Designing a nanobody against bacterial ribosomal protein uL18

The surface covered by the binder is a stretch of beta strands and neighbouring loops on uL18, a protein of the bacterial large ribosomal subunit. All structures here are computed, and each effect comes from comparing predicted interfaces, not from measurement.

The target sequence is: MSKVSRRESTQKRHARIRRRVSGTSERPRLAVFRSNQHIYVQLIDDVAQHTIASASTVDPEVKDKIESGANCAAASEVGKLIAQRAKAKGIEQVVFDRGGNLYHGRVQTLADAAREAGLNF

The starting binder, a nanobody, is: DVQLVESGGGLVNPGGSLRLSCAASGRTSSIALNGWFRQAPGKEREFVVAILRDGSTLDAVSLEGRFTISRDNAKNTVYLQINSLRPEDTAVYYCASLKSFGFDTFIFVSSYDYWGQGTLVTVSS

Predicted starting complex, target first:
Amino acid sequence: MSKVSRRESTQKRHARIRRRVSGTSERPRLAVFRSNQHIYVQLIDDVAQHTIASASTVDPEVKDKIESGANCAAASEVGKLIAQRAKAKGIEQVVFDRGGNLYHGRVQTLADAAREAGLNF
Amino acid sequence: DVQLVESGGGLVNPGGSLRLSCAASGRTSSIALNGWFRQAPGKEREFVVAILRDGSTLDAVSLEGRFTISRDNAKNTVYLQINSLRPEDTAVYYCASLKSFGFDTFIFVSSYDYWGQGTLVTVSS
Repeated sequence: MSKVSRRESTQKRHARIRRRVSGTSERPRLAVFRSNQHIYVQLIDDVAQHTIASASTVDPEVKDKIESGANCAAASEVGKLIAQRAKAKGIEQVVFDRGGNLYHGRVQTLADAAREAGLNF
Repeated sequence: DVQLVESGGGLVNPGGSLRLSCAASGRTSSIALNGWFRQAPGKEREFVVAILRDGSTLDAVSLEGRFTISRDNAKNTVYLQINSLRPEDTAVYYCASLKSFGFDTFIFVSSYDYWGQGTLVTVSS
């Protein structure tokens, strides 16, 4: 890929900063929430104002597979589970709500697992 | 009935920090969760962070851990510590409370029973 012009790069950055993240029933918002002991994820329809599907480290399907709700292994299991639950509702396309920064740590692991399990974002 | 009053808003430089307070009065023993929302100009009010009765917290990962909630039960006051402030954090910050916690509902404005009037935080550009 050739070098991007300064003007085009600046416009991309400004557009990304001003763009809000909003989910629909066909392409819901994948939002991640965390606590000291757990990680939670929701697929949100912002138009209808409700959660289509959710997953977390307190789910029985995850809780029995992990020793801690706060590490990357737990995040991977939650990512797999939300993708499975999304597919069961016919959803493959999502908008990841990461803010303006790159993934890292548990959030990156969750996102990678969700993608490997079939979610597109 | 519960009354919530926010304070601590103001003008800050990028990279700075600010501590918001939410003083509660009335029948506060009925509250299951205290939360903070914010509304940037022209945007919808959005969930920031919450603390449950048992002291556990919930924060949105998209905010990168820059928002920390704490509670002083003796003063019936909830705090929001905002660090590494950025221009996009400019908003009116609202504290809110709900009586019955639901994992699928805590992010929605319509789920909250009590609201403060808000305190403005402006981060200079």

Residues are numbered sequentially along each chain, not by an antibody scheme. CDR2 and CDR3 are two of the nanobody's variable loops, and the framework is the scaffold that holds them. Each trial edits the best design so far and is compared with it.

1. What happens when the starting binder receives I107P and F108I together in CDR3? The pair is predicted to boost binding, and both edits are carried forward. The starting design has no reliable placement on the target, whereas this one docks with Pro107 against the target's Phe33, Gln42 and Ile44, and Ile108 against its Ile44 and Gln49. Proline restricts the loop's backbone, and both new side chains plausibly suit the nonpolar patch around Phe33 and Ile44. Neither edit can be credited alone.

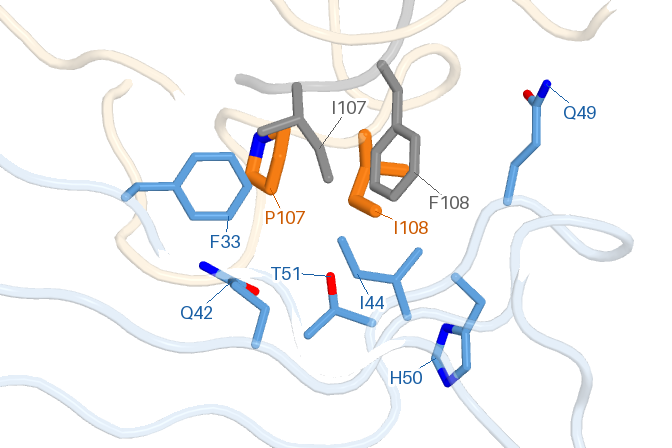
The I107P and F108I edits near target Phe33, Gln42, Ile44 and Gln49, with old side chains in gray, new ones in orange and target residues in blue. Only one of the repeated predictions is pictured each time, with dashes for its possible hydrogen bonds; the text goes by what most predictions agree on, which may be fewer bonds.

2. How does the design respond to L58I and D59E in CDR2? It becomes a better predicted binder, so both edits stay. Ile58 rests on the target's Tyr40, as leucine did. Glu59, like the aspartate before it, lies against the target's Arg34, forming a salt bridge between the side chains and a hydrogen bond between the backbones. The partners are the same, so the contacts do not explain the gain or show which edit supplies it.

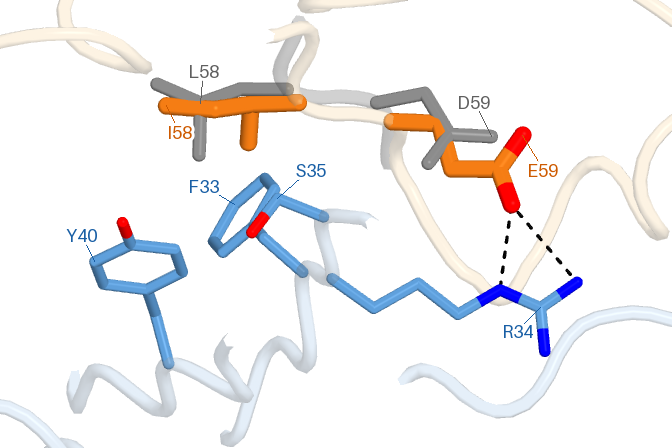
The L58I and D59E edits beside target Phe33, Arg34, Ser35 and Tyr40.

3. What does D104S, which swaps an acid in CDR3 for a small neutral residue, do? The prediction is essentially unchanged, and Asp104 is retained. Serine preserves the backbone hydrogen bond to the target's Thr51 but gives up aspartate's packing against that residue. A bond made through the main chain needs no particular side chain, which may be why the charge is dispensable at this stage.

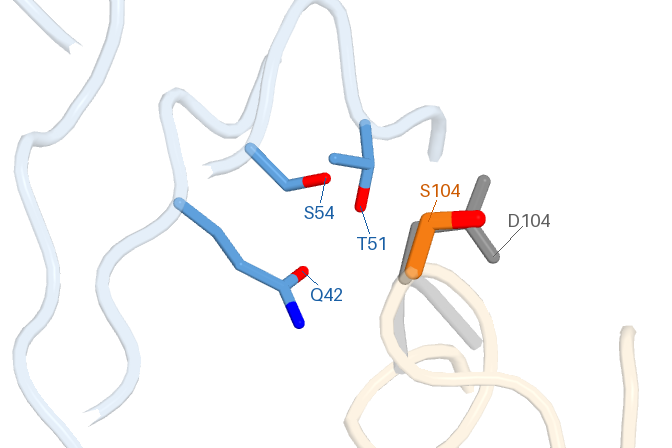
The D104S edit with target Gln42, Thr51 and Ser54.

4. How does F106K fare in CDR3? The predicted effect is strongly negative, and the edit is dropped. The binder's Phe106 sits against two aromatic residues of the target, Phe33 and Tyr40, but with lysine the binder no longer finds a dependable position. A flexible, charged side chain is probably a poor substitute for a flat, nonpolar ring here, since burying a charge costs it the surrounding water.

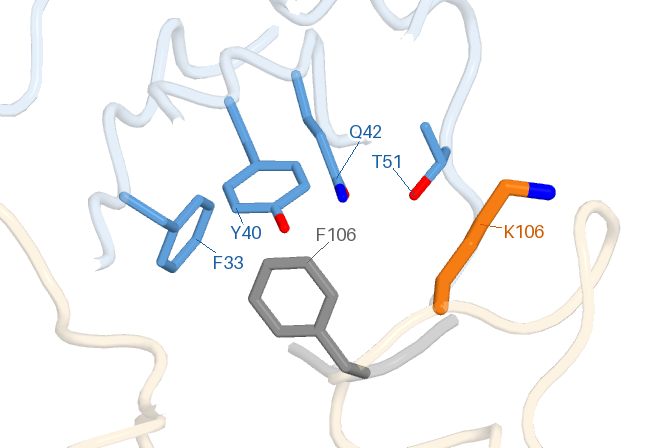
The F106K variant laid onto the earlier design's pose, with target Phe33, Tyr40, Gln42 and Thr51.

5. Where does I108Y, placing an aromatic ring at this CDR3 position, leave the design? It scores below the best design so far, so Ile108 remains. Isoleucine touches the target's Ile44 and Gln49, while tyrosine leaves both and meets Thr51 instead. A compact aliphatic side chain seems to fit better than a large ring. That agrees with the earlier departure from phenylalanine, although that edit was not tested alone.

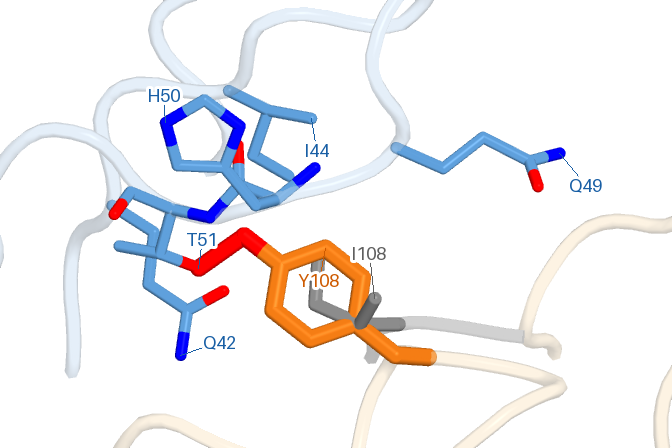
The I108Y edit among target Ile44, Gln49, His50 and Thr51.

6. What follows from S110V, further along CDR3? The variant is a much poorer predicted binder and is set aside. Ser110 only grazes the target's Gln49, yet with valine the complex has no trustworthy arrangement. So slight a contact does not account for the loss. One possibility is that the branched, nonpolar valine disturbs a loop shape that the small, polar serine allows.

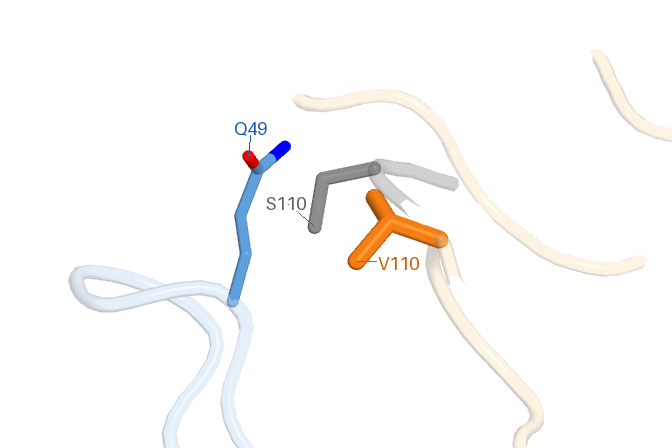
The S110V edit next to target Gln49.

7. What is the effect of F106W, which puts a larger aromatic residue in CDR3? It is predicted to diminish binding, and Phe106 stays. Tryptophan still lies against the target's Phe33 and Tyr40, but the binder shifts on the target. Taken with the lysine result, this suggests that both chemistry and size matter: an aromatic ring suits the site, but a double ring may not fit without moving its neighbours.

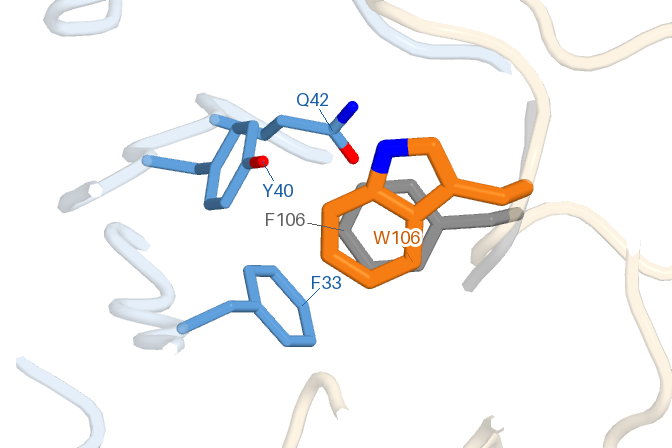
The F106W edit with target Phe33, Tyr40 and Gln42.

8. How does F103P in CDR3 compare? It is superior by the score and joins the best design so far. Pro103 keeps phenylalanine's packing against the target's Tyr40 and Val58, but not its backbone hydrogen bond to Gln42. The binder's Asp104 now bonds to Gln42 through its own backbone, and its Phe101 reaches Tyr40. The binder's Arg38 also comes near the target's Arg20, a potentially repulsive pairing. Proline may hold the loop in a useful shape while still offering a nonpolar surface.

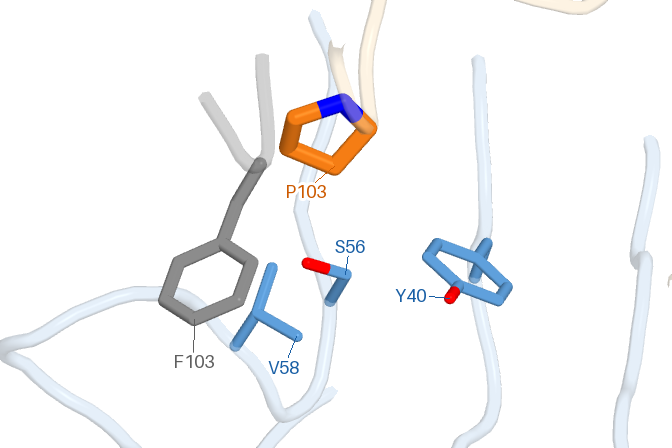
The F103P edit beside target Tyr40, Ser56 and Val58.

9. What comes of shortening a CDR3 side chain with L98A? The predicted effect is positive, and Ala98 is adopted. Neither residue makes a consistent contact with the target, so the effect is presumably indirect. In the framework, Glu64 gains packing against the target's Leu102, and Arg38 moves away from the target's Arg20, although Glu46 loses its salt bridge to that same arginine. Relief of charge repulsion may contribute, but these mixed changes do not settle the cause.

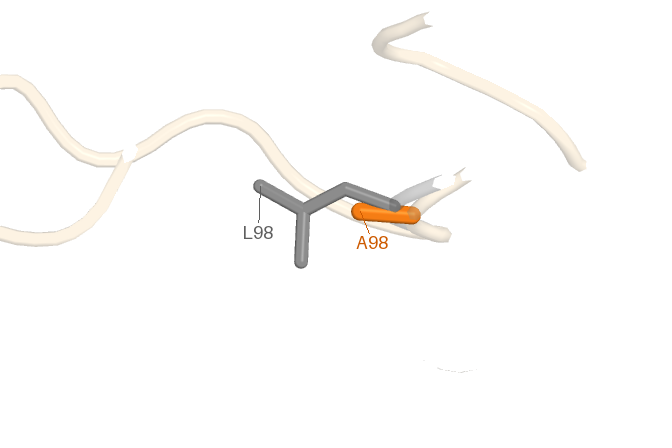
The L98A edit, with the old binder laid onto the new pose and no target residue close enough to be drawn.

10. What does E59D, returning this CDR2 position to its original residue, change? The two designs come out about level, and Glu59 is left in place. Either acid makes the salt bridge and the backbone hydrogen bond with the target's Arg34, so side-chain length appears to matter little. This hints that L58I supplied the gain in trial 2, though the surrounding design has changed since then.

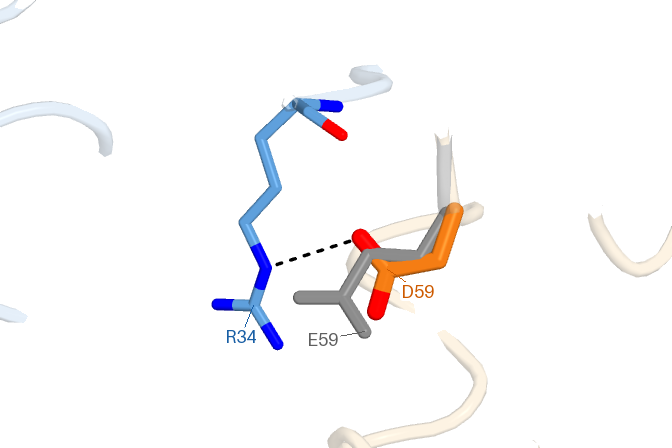
The E59D edit facing target Arg34.

11. How does the design do with P103Q, a flexible polar residue in CDR3? It is inferior by the score, so Pro103 is kept. Glutamine stays against the target's Tyr40 and adds a hydrogen bond to Ser56 and a backbone bond to Gln42, but leaves Val58. The binder's Phe101 comes off Tyr40, Asp104 switches its backbone bond from Gln42 to Thr51, and Ile108 moves from Thr51 to Ile44. This resembles the arrangement with Phe103, supporting the idea that proline organises the loop in a way that extra hydrogen bonds do not replace.

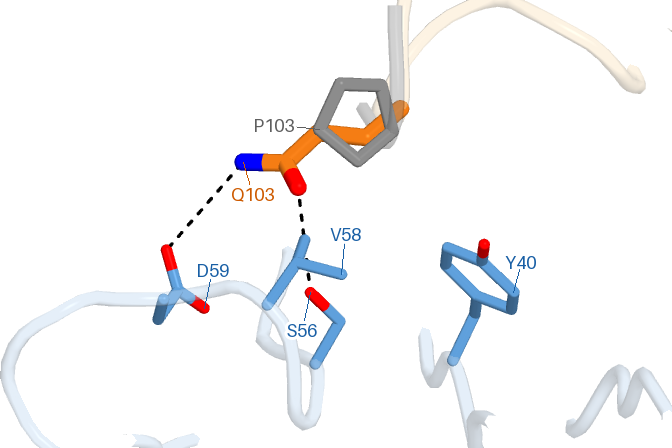
The P103Q edit with target Tyr40, Ser56, Val58 and Asp59.

12. What is the result of F101M, exchanging a CDR3 ring for a flexible nonpolar chain? Predicted binding diminishes, and the edit is not taken. Phe101 leans on the target's Tyr40, whereas methionine finds no lasting partner, and the binder's Asp104 loses its backbone bond to Gln42. The binder's Glu46 regains the salt bridge to Arg20 and its Val109 meets Gln49, but these evidently do not compensate. A ring probably packs against the tyrosine better than a mobile chain does.

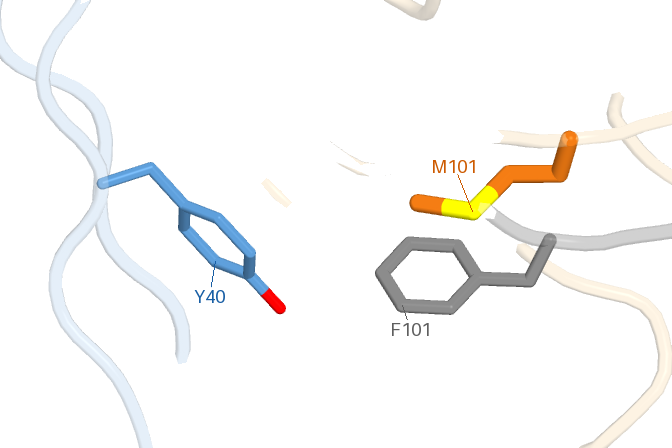
The F101M edit near target Tyr40.

13. What do two tyrosines, T57Y in CDR2 and D104Y in CDR3, bring? Together they make a poorer predicted binder, and neither is kept. Threonine at 57 brushes the target's Arg34, Ser35 and Asn36, and tyrosine only the first two. Tyr104 keeps the backbone bond to Gln42, adds packing on Ser54 and Ala55, and hydrogen bonds to the target's Asp59. Elsewhere, the binder's Glu44 meets the target's Asp46, bringing two acids together, while its Glu64 leaves Leu102 and its Phe101 leaves Tyr40. The added bulk may displace better contacts, but the loss cannot be assigned to either edit.

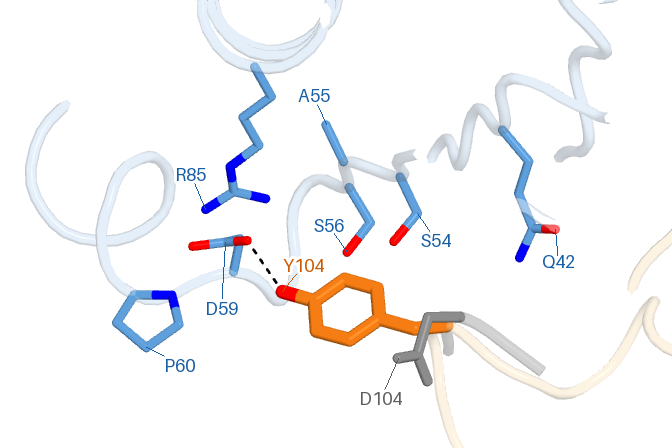
The D104Y edit with target Gln42, Ser54, Ala55 and Asp59.

14. What happens with E59A, which leaves only a methyl side chain at this CDR2 position? The variant scores far below the best design so far, which keeps Glu59. The backbone hydrogen bond to the target's Arg34 survives, but the salt bridge goes, and the binder's Glu64 pairs with Arg34 instead. Glu64 loses its bond to the backbone of the target's Gly100, while the binder's Ser62 and Phe101 part from Asp97 and Tyr40, respectively. Since aspartate and glutamate both serve, the negative charge is the likely requirement.

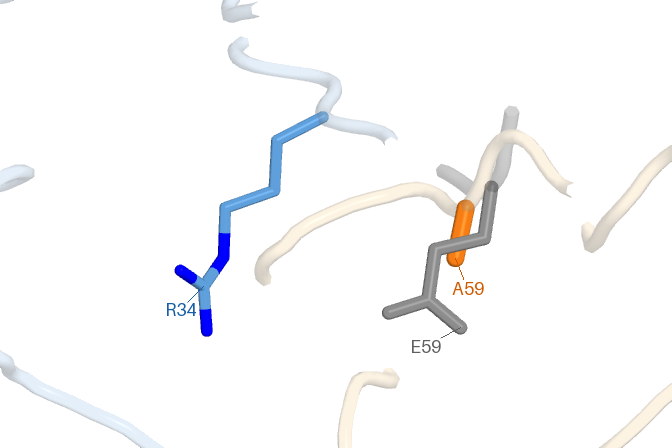
The E59A edit opposite target Arg34.

15. How does G102N in CDR3 turn out? It scores above the best design so far and is carried forward. Neither glycine nor asparagine holds a regular contact with the target. However, the binder's Asp104 now packs against Ser54 and its Ile108 against Gln49, while its Glu64 comes away from Leu102. Asparagine can adopt some of glycine's unusual backbone angles with less flexibility, so it may steady the loop, though the contacts alone do not establish this.

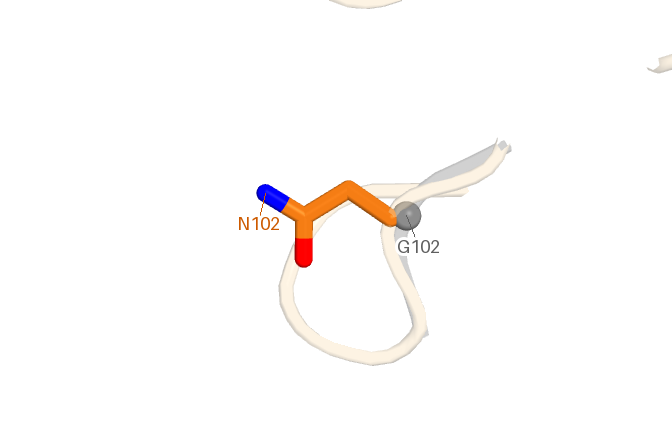
The G102N edit, with no target residue close enough to be drawn.

The best design overall is the one from trial 15, carrying L58I, D59E, L98A, G102N, F103P, I107P and F108I. It is a far better predicted binder than the start, and its interface is modelled with confidence.

Its sequence is: DVQLVESGGGLVNPGGSLRLSCAASGRTSSIALNGWFRQAPGKEREFVVAILRDGSTIEAVSLEGRFTISRDNAKNTVYLQINSLRPEDTAVYYCASAKSFNPDTFPIVSSYDYWGQGTLVTVSS

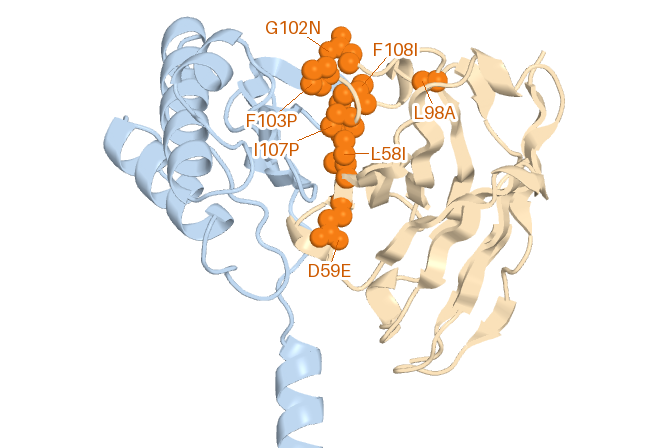
The whole final complex, with the target in pale blue, the binder in pale orange and the side chains that differ from the start as orange spheres.

On this target, the predictions favor nonpolar cover for Phe33, Tyr40 and Ile44. The binder's Phe106 spans the two aromatic residues, Ile58, Phe101 and Pro103 gather around Tyr40, Pro107 meets Phe33, and Ile108 meets Ile44. They also favor an acid of either length at binder position 59, facing the target's Arg34.

The modelled framework contributes too, although it was never edited. Its Phe47, Ala60 and Val61 rest on the target's Phe33, and Val61 pairs backbones with Val32. Its Glu46 forms a salt bridge with Arg20, Ser62 bonds to Asp97, and Glu64 bonds to the backbone of Gly100.

Within CDR3, the predictions favor residues that appear to support the loop's shape: alanine at 98, asparagine at 102, proline at 103 and serine at 110. Position 104 accepted serine as readily as aspartate when tested. They weigh against removing the charge at 59, lysine or tryptophan at 106, tyrosine at 108, methionine at 101, glutamine at 103, valine at 110, and paired tyrosines at 57 and 104.